Substitutions in a minibinder against a probable 2-phosphosulfolactate phosphatase

The target was a probable bacterial 2-phosphosulfolactate phosphatase.

Target sequence: MYIDVIFSPYELASRGNISEKSVIVVDVLRATSTIAYALWGYRVNGMEEIQGCSKIIPVETIEEAKKIAEKFPGEEILLAGERHCIKPEDFDLGNSPSEYTQDKVQGKTIIFTTTNGTMALKLSQSAKFITTGAFVNTTACVDRVFQEKNDVLILCAGRSNKTTKEDTACAGLIAKQLIKRCEENNQEYELSDAADIAIKFFDHYKSNIQELFRTSEAGKNLIEVNLDKDLRDCSLIDLLSITTEFKNGYITGKIL

Starting binder sequence: MTLEEKLQALLQALADGGSAKELKAEIYAVKKEAAKEYGNDEFNEEVDYNIGIVQDAIDEDDDSDENQRAHLRELILIIYATMRRIEKAIRERQ

This is the structural model for those sequences.
């Protein structure tokens, strides 16, 4: 298994053909964390293993989101996402995990648009298998990707095509867990230099992900608009035993 | 009573307005019981990490009863999620 990391979408073109690879899209503050919570259904009561939303349609623009919404009965869909950390006007939900309570999202189709994460998903569409990863579902994500037996590309969505330290750290954790699976199964692996760098960076922060978030550009922006709780919700490791798959224009989930 | 049944009863007790202080102690007792049953250092490390995050939030947030109950819900979910992941890993090895 060849394990590679792209620190931002800018580097994707340098990797050539991805059609035989599994791609893991990472945007931990907040898009891929929120996707996991939306499919799980943010719990306020009970621990029943009932899925949250039915599927998520990632789109790049607010205009595209509204156009797609016209194709659904109004009670079956939710418009969700963010621009500049904040819910767009006329949207039902923002990009904070705690908004995606099971009672609000259960059985719904969510049309989802964010600044960086939805673009990263679209850019990966030619890959053999596409999933999303976050701290909250790392083990589930890794186990699902390991089952595909493909070479792995961990795609950090970044921030305006720039490297982010929060995505880099999550990519490092994912890569580290893939190595563990390879070793447990006597499977050979190789790391790109970028994957090795990401692992070393995660190891530096592994005991203090909240400090990593609070000092990041994205984390500072969230704090400025009083969304500090999102940093806590996104920093929990393996809270959600859920896998995701992006296929045919939809993200679906499977609770384990 | 199974560990899962104990965790569900604690969630219900939170919903019914039970004492946050008493329920916190019971949740930690269930965590210790789960650690003994699974005998797994990975379980303890993951639960202790996420507990630390929730505990820091309790220390930083206002003293509202609703916030305290929200954090206790998060603790229960962490214990449950870790327990379920380990149960699945054990089944797959068999």
């Amino acid at each position: 298994m060849y394990i590679d990391v792209i620190f931002s979408p800018y580097e994707l073109a340098s990797r050539g053909n991805i059609s035989e690879k599994s791609v893991i899209v990472v945007d931990v503050l907040r898009a891929t964390s929120t996707i996991a919570y939306a499919l799980w259904g943010y719990r306020v009561n009970g621990m029943e293993e009932i899925q949250g939303c039915s599927k998520i349609i990632p789109v790049e623009t607010i205009e595209e989101a509204k156009k797609i919404a016209e194709k659904f009965p109004g009670e079956e869909i939710l418009l969700a996402g963010e621009r500049h950390c904040i819910k767009p006007e006329d949207f039902d939900l923002g990009n904070s995990p705690s908004e995606y309570t099971q009672d609000k999202v259960q059985g719904k189709t969510i049309i989802f648009t964010t600044t960086n994460g939805t673009m990263a998903l679209k850019l990966s569409q030619s890959a053999k298998f596409i999933t999303t990863g976050a701290f909250v579902n790392t083990t589930a994500c890794v186990d699902r990707v390991f089952q595909e037996k493909n070479d792995v590309l961990i795609l950090c969505a970044g921030r305006s095509n720039k490297t982010t330290k929060e995505d880099t750290a999550c990519a490092g954790l994912i890569a580290k867990q893939l190595i563990k699976r390879c070793e447990e199964n006597n499977q050979e692996y190789e790391l790109s230099d970028a994957a090795d760098i990401a692992i070393k960076f995660f190891d530096h922060y592994k005991s203090n992900i909240q400090e990593l978030f609070r000092t990041s550009e994205a984390g500072k922006n969230l704090i400025e608009v009083n969304l500090d709780k999102d940093l806590r919700d996104c920093s929990l490791i393996d809270l959600l035993s859920i896998t995701t798959e992006f296929k045919n224009g939809y993200i679906t989930g499977k609770i384990l | 009573m199974t560990l899962e049944e104990k965790l569900q009863a604690l969630l219900q007790a939170l919903a019914d307005g039970g004492s946050a202080k008493e329920l916190k102690a019971e949740i930690y007792a269930v965590k210790k019981e789960a650690a003994k049953e699974y005998g797994n250092d990975e379980f303890n490390e993951e639960v202790d990490y996420n507990i630390g995050i929730v505990q820091d939030a309790i220390d930083e947030d206002d003293d509202s009863d609703e916030n305290q109950r929200a954090h206790l819900r998060e603790l229960i979910l962490i214990i449950y999620a870790t327990m379920r992941r380990i149960e699945k890993a054990i089944r797959e090895r068999q």

All structures and outcomes described here come from computed predictions, and no affinity was measured.

1. Due to E to W at position 46 and Y to N at position 80, the predicted interaction was reinforced. On the binder's third helix, E46 had sat near another acid, the target's D238, whereas W46 packed against target F202 and I237. On the fourth helix, N80 kept the tyrosine's contact with target M47 but lost its hydrogen bond to target E49. Trading charge repulsion for hydrophobic packing probably helped, although neither substitution was tested alone. This variant became the reference.

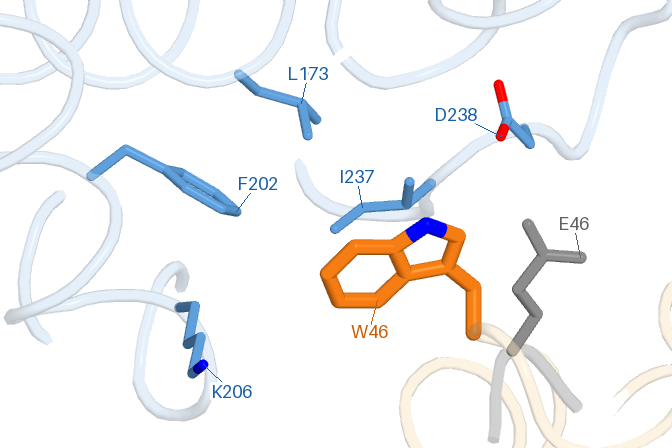
E to W at binder position 46, with the old side chain gray, the new one orange, and target residues including F202, I237 and D238 blue. Only one of the repeated predictions is pictured each time, with dashes for its possible hydrogen bonds; the text follows the consensus of the predictions, so the two can differ.

2. When it came to E to Y at position 74 and R to K at position 85, predicted binding got much worse. In the reference, these fourth-helix residues had both touched the target: E74 formed salt bridges with K229 and R232, despite lying near D233, and R85 rested against D238. Tyrosine cannot form those bridges, which may have mattered, but the variant had no reliable placement to inspect. The reference was kept.

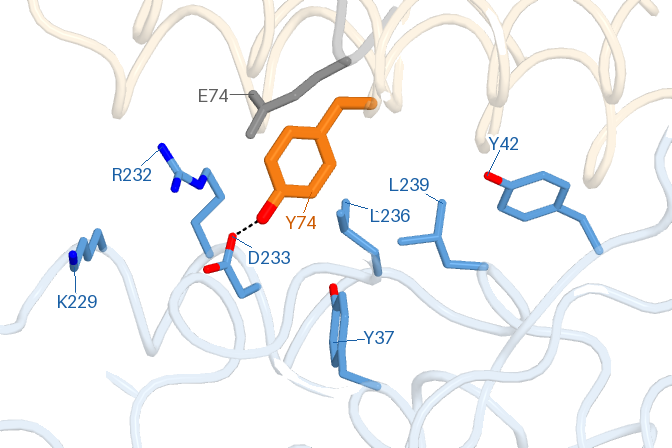
E to Y at binder position 74, with target K229, R232 and D233.

3. Following L to A at position 11, E to S at position 45 and N to L at position 50, the binder was predicted to bind far more weakly, and the reference stood. Binder L11, on the first helix, had lain against target N45 and G46, while binder E45 only grazed target Q177 and K180. Binder N50 had packed on target L236 and hydrogen-bonded to the backbone of I237. Leucine has no amide to make that bond, so I suspect position 50, but the modelled complex was too uncertain to tell.

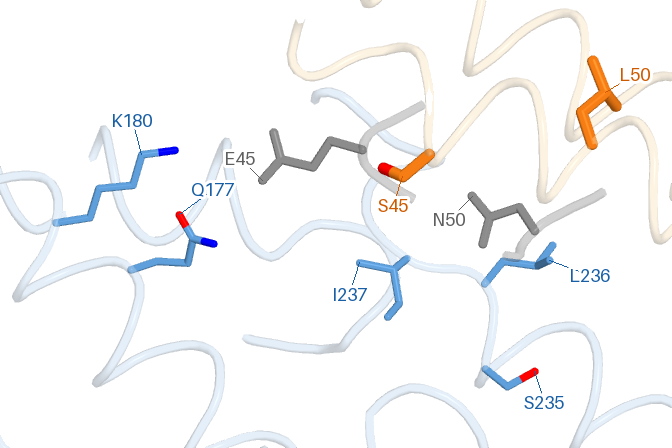
N to L at binder position 50 and E to S at 45, superposed on the reference pose, with target Q177, K180, L236 and I237.

4. Y to H at position 49 and E to R at position 74 in the binder: likely a far poorer binder than the reference, which stayed in place. Binder Y49, on the third helix, had packed against target S207, I209 and I237 and hydrogen-bonded to the backbone of S235. Histidine offers a smaller, more polar ring, and the arginine reversed a charge beside target K229 and R232. With no dependable pose, the two effects could not be separated.

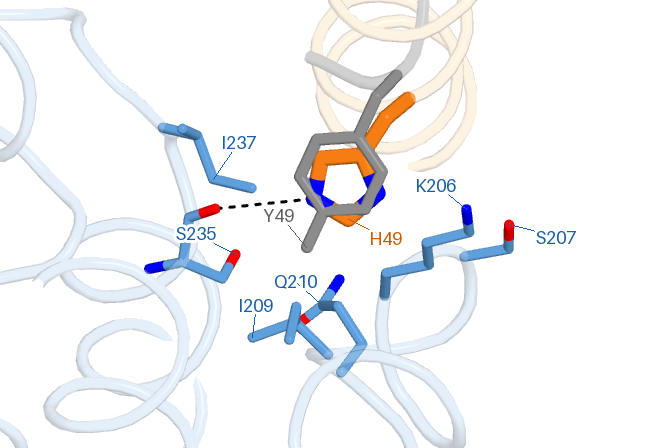
Y to H at binder position 49, with target S207, I209, S235 and I237.

5. Due to L to F at position 11 and Y to F at position 49, the predicted interaction was severely undermined. Phenylalanine kept the ring at binder position 49 but removed the hydroxyl available to the target's S235 backbone. At position 11 it added bulk where leucine had met target N45 and G46. Either could explain why the binder no longer docked convincingly. Neither was carried forward.

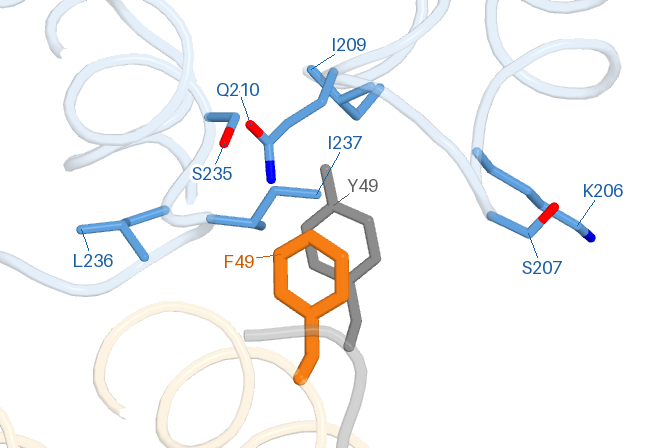
Y to F at binder position 49, with target I209, S235 and I237.

6. As for L to Y at position 7, R to G at position 73 and R to K at position 85, predicted binding got much worse, with no credible pose. Binder L7 had packed on target M47, R73 had only brushed target V44 and N45, and R85 had contacted target D238. Glycine may have loosened the fourth helix. Lysine at 85 had now appeared in two poor variants, though never alone. The reference was unchanged.

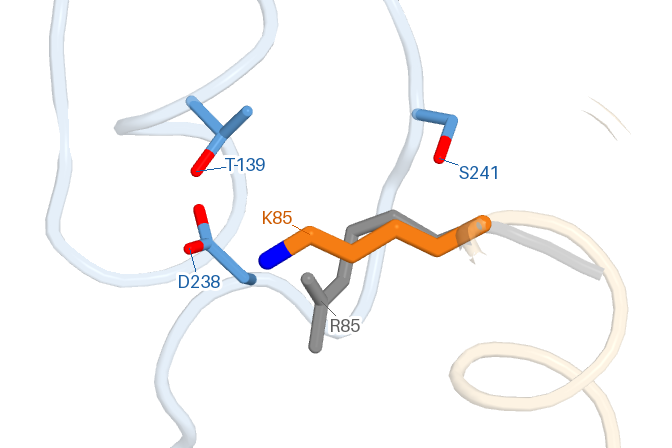
R to K at binder position 85, superposed on the reference pose, with target T139, D238 and S241.

7. Following E to H at position 45 and R to N at position 84, the binder was expected to bind far more weakly and could not be placed with confidence. Binder E45 had made only marginal contact, but R84, on the fourth helix, had packed against target E49 and formed a salt bridge with it. Asparagine is short and neutral, making the loss of that pairing the more plausible cause. Both substitutions were dropped.

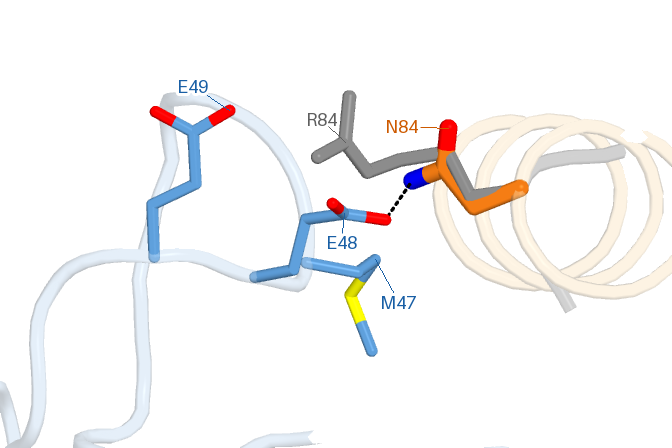
R to N at binder position 84, with target M47, E48 and E49.

8. Y to Q at position 49 and K to Y at position 88 in the binder: likely much poorer than the reference. Glutamine can hydrogen-bond but lacks the flat ring that had covered target I209 and I237. Binder K88 had rested on the target's terminal L256. The pose was again unresolved, as with each replacement of binder Y49 so far, though each had come with another substitution. The reference remained.

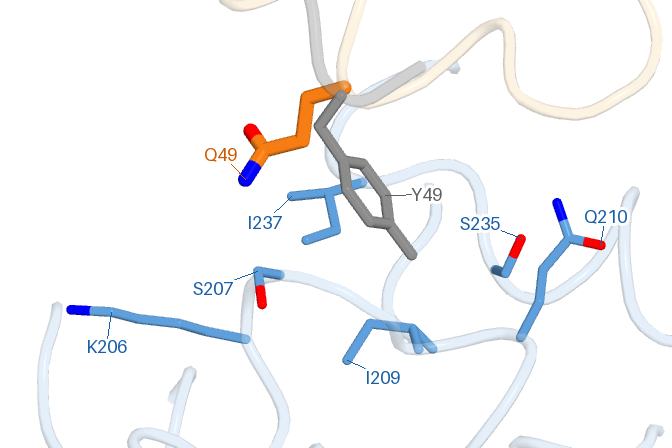
Y to Q at binder position 49, with target S207, I209, S235 and I237.

9. Due to E to R at position 74 and L to F at position 77, the predicted interaction was reinforced, and the pose shifted. Binder R74 paired with target D233, the acid that E74 had sat uncomfortably near. Binder L77 had touched target R43 and M47, whereas F77 packed against the aromatic W40 and Y42. Binder D61 gained a salt bridge to target R232, and the first helix lost its contacts with target M47 and N45. Since R74 had also appeared in the poor variant 4, its value probably depended on its surroundings. This became the reference.

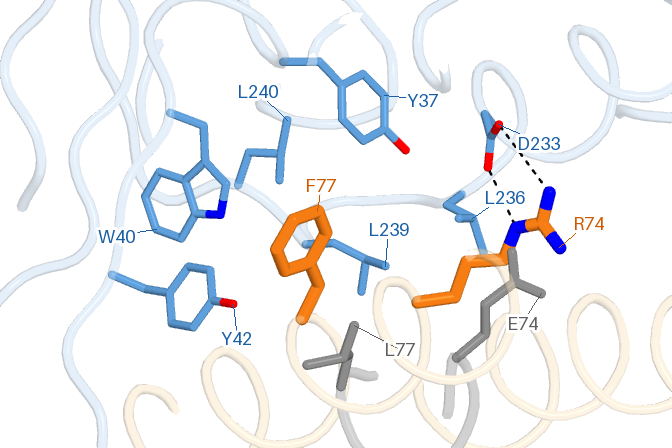
E to R at binder position 74 and L to F at 77, with target W40, Y42 and D233.

10. When it came to W to E at position 46 and R to M at position 74, predicted binding got worse. Binder W46 had packed on target I237, but E46 found no lasting partner. M74 lay against target Y42 and L236, giving up the salt bridge to D233. The pose moved, restoring first-helix contacts with target M47 while separating binder F77 from target Y42 and breaking the binder's salt bridges from D61 and R85. The new packing apparently did not cover those losses, and the reference was retained.

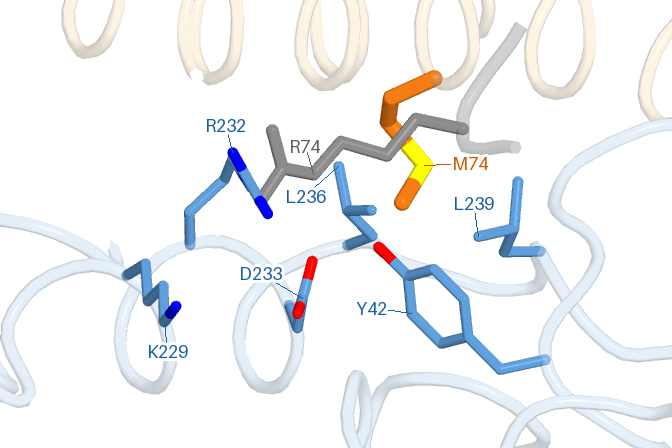
R to M at binder position 74, with target Y42, D233 and L236.

11. Following A to E at position 15 and A to I at position 70, the binder was predicted to bind more strongly. Neither alanine had made consistent contact. From the first helix, the longer E15 hydrogen-bonded to target Y42 and packed against Y42 and I50, and binder L11 also reached that tyrosine. I70 still had no regular partner, so the visible gain centred on position 15, although an indirect contribution from 70 was possible. Both passed into the new reference.

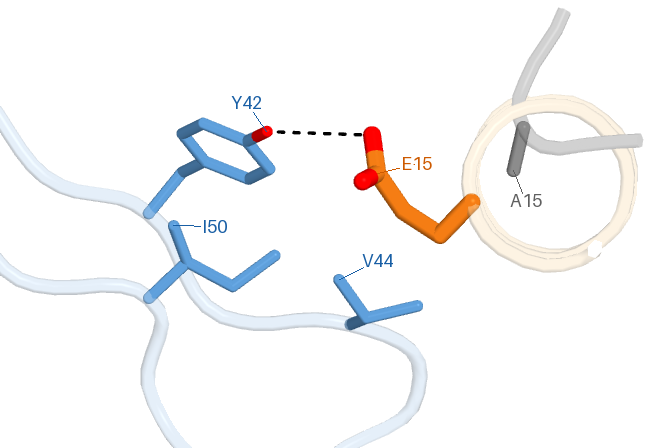
A to E at binder position 15, with target Y42, V44 and I50.

12. K to I at position 24 and I to V at position 53 in the binder: likely a better binder than the reference, which it replaced. Position 24, on the second helix, made no persistent target contact either way. V53 kept the isoleucine's packing on target R232 and L236 but no longer touched S235. Binder E42 gained a salt bridge to target K180 and W46 a hydrogen bond to the I237 backbone, while several first-helix contacts disappeared. The smaller side chain may have let the third helix settle differently.

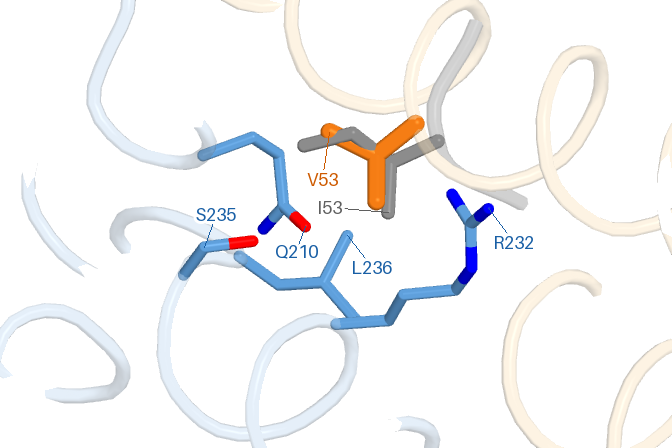
I to V at binder position 53, with target R232, S235 and L236.

13. With Q to H at position 8 and W to R at position 46, the predicted interaction was essentially undisturbed. Binder Q8 had packed on target N45, which H8 only skimmed. R46 kept the packing on target I237 and exchanged the tryptophan's backbone hydrogen bond for a salt bridge to D238, while binder R85 lost its own bridge to that acid. One arginine may simply have taken over from another. The reference was kept.

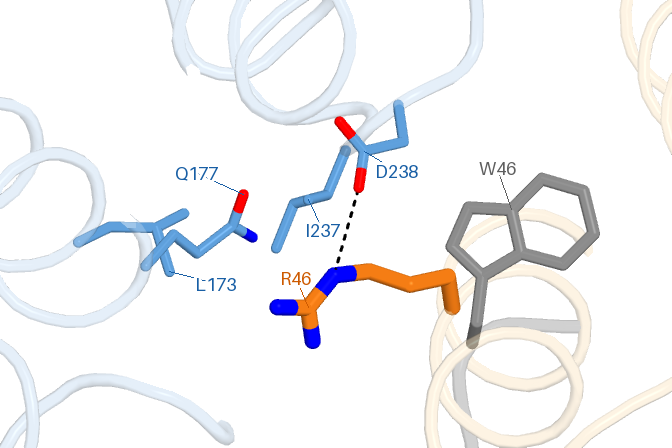
W to R at binder position 46, with target I237 and D238.

14. Turning to L to A at position 11, F to W at position 43 and L to A at position 72, predicted binding got better. Binder A11 kept only a faint touch on target V44, where leucine had packed, and positions 43 and 72 had no stable target contacts before or after. Binder Q12 picked up V44, and binder E42 and E45 gained salt bridges to target R181 and K206, although E15 and W46 lost hydrogen bonds. The substituted residues' own contacts did not explain the improvement. All three entered the reference.

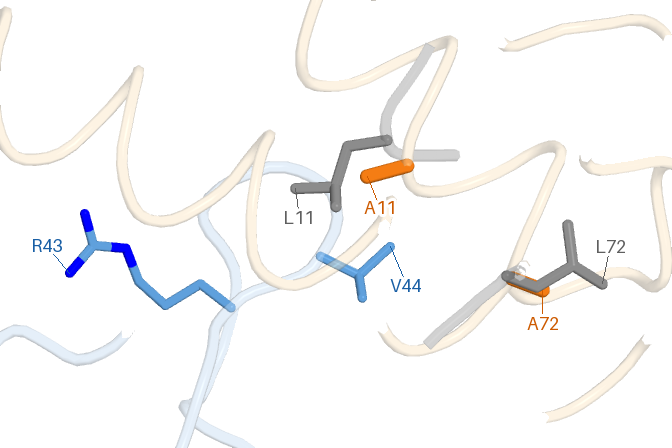
L to A at binder positions 11 and 72, with target R43 and V44.

15. Following Y to H at position 49 and R to Y at position 74, the binder was predicted to bind more weakly. H49 preserved the tyrosine's packing on target I209 and I237 and its bond to the S235 backbone. Y74 packed on target D233 and L236, but reduced the salt bridge with D233 to a hydrogen bond and lost the arginine's bond to the K229 backbone. Binder E60 also lost its bridge to target R232. The contacts pointed more toward position 74, without clearing the histidine. The reference stood.

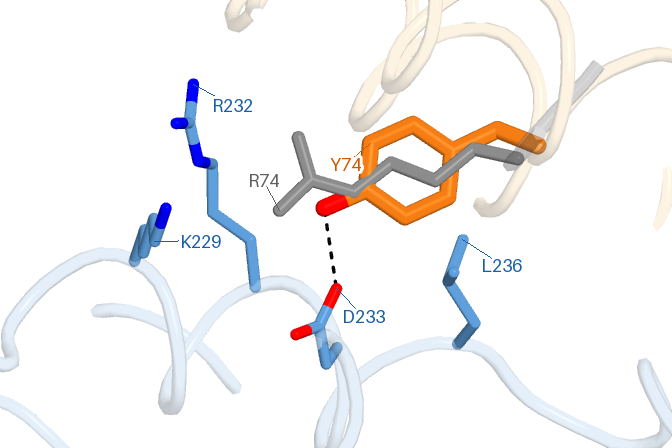
R to Y at binder position 74, with target K229, R232, D233 and L236.

16. A to G at position 9 and A to S at position 57 in the binder: likely on par with the reference. Position 9 had no sustained target contact with either residue, and S57 rested against target R232 as alanine had, its hydroxyl finding no new bond. Binder Q8 lost contact with target N45 at no evident cost. Neither substitution was adopted.

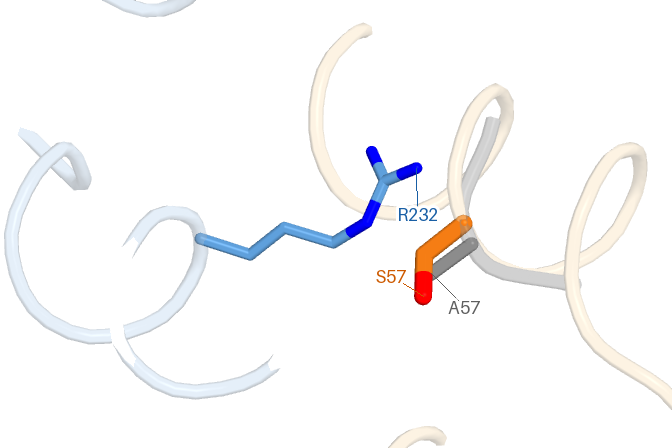
A to S at binder position 57, with target R232.

17. Due to E to D at position 15 and A to D at position 81, the predicted interaction was badly undermined. The shorter D15 no longer reached target V44. Binder A81 had packed on target L239, whereas D81 left that leucine and lay at the edge of contact with D238. Placing an acid between a hydrophobic residue and another acid was probably costly. The pose shifted, adding contacts with target Q210 but losing those of binder Q8 and Q12 and the bridge to target R181. The reference was unchanged.

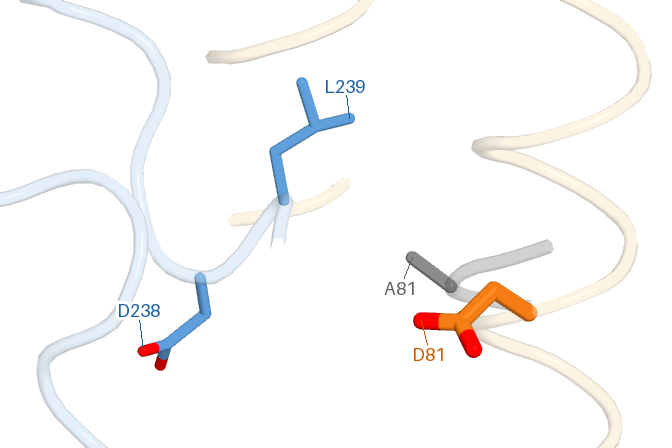
A to D at binder position 81, with target D238 and L239.

The best design overall was variant 14, which accumulated the substitutions of variants 1, 9, 11, 12 and 14. It had a confidently modelled interface and was predicted to bind far better than the starting design.

Final binder sequence: MTLEEKLQALAQALEDGGSAKELIAEIYAVKKEAAKEYGNDEWNEWVDYNIGVVQDAIDEDDDSDENQRIHARRLIFIINATMRRIEKAIRERQ

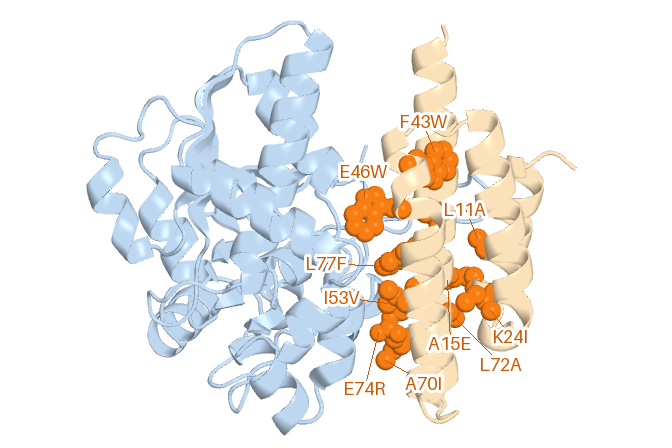
The final complex, with the target pale blue, the binder pale orange and side chains that differ from the start as orange spheres.

The predictions favored a binder whose third and fourth helices covered the target's stretch from R232 to L240. On the third helix, that meant tryptophan at 46 against target F202, K206 and I237, with arginine apparently tolerated. Tyrosine at 49 and asparagine at 50 combined packing with hydrogen bonds to the target backbone, while valine at 53 and alanine or serine at 57 fitted against target R232. On the fourth helix, the favored residues were phenylalanine at 77 among target Y37, W40, Y42, L239 and L240, and nonpolar I78 and A81 against target L239.

Around this core, the models favored complementary charges: binder R74 with target D233, R84 with target E49, and binder acids at 42, 45, 60 and 61 facing target K180, R181, K206 and R232. Glutamate at binder position 15 gave the first helix reach toward target V44. The predictions argued against acids at binder positions 46 and 81 near target D238, neutral replacements at 74, and disturbing binder Y49, N50, R84 or R85. Because every variant combined substitutions, these preferences remain inferences about individual positions.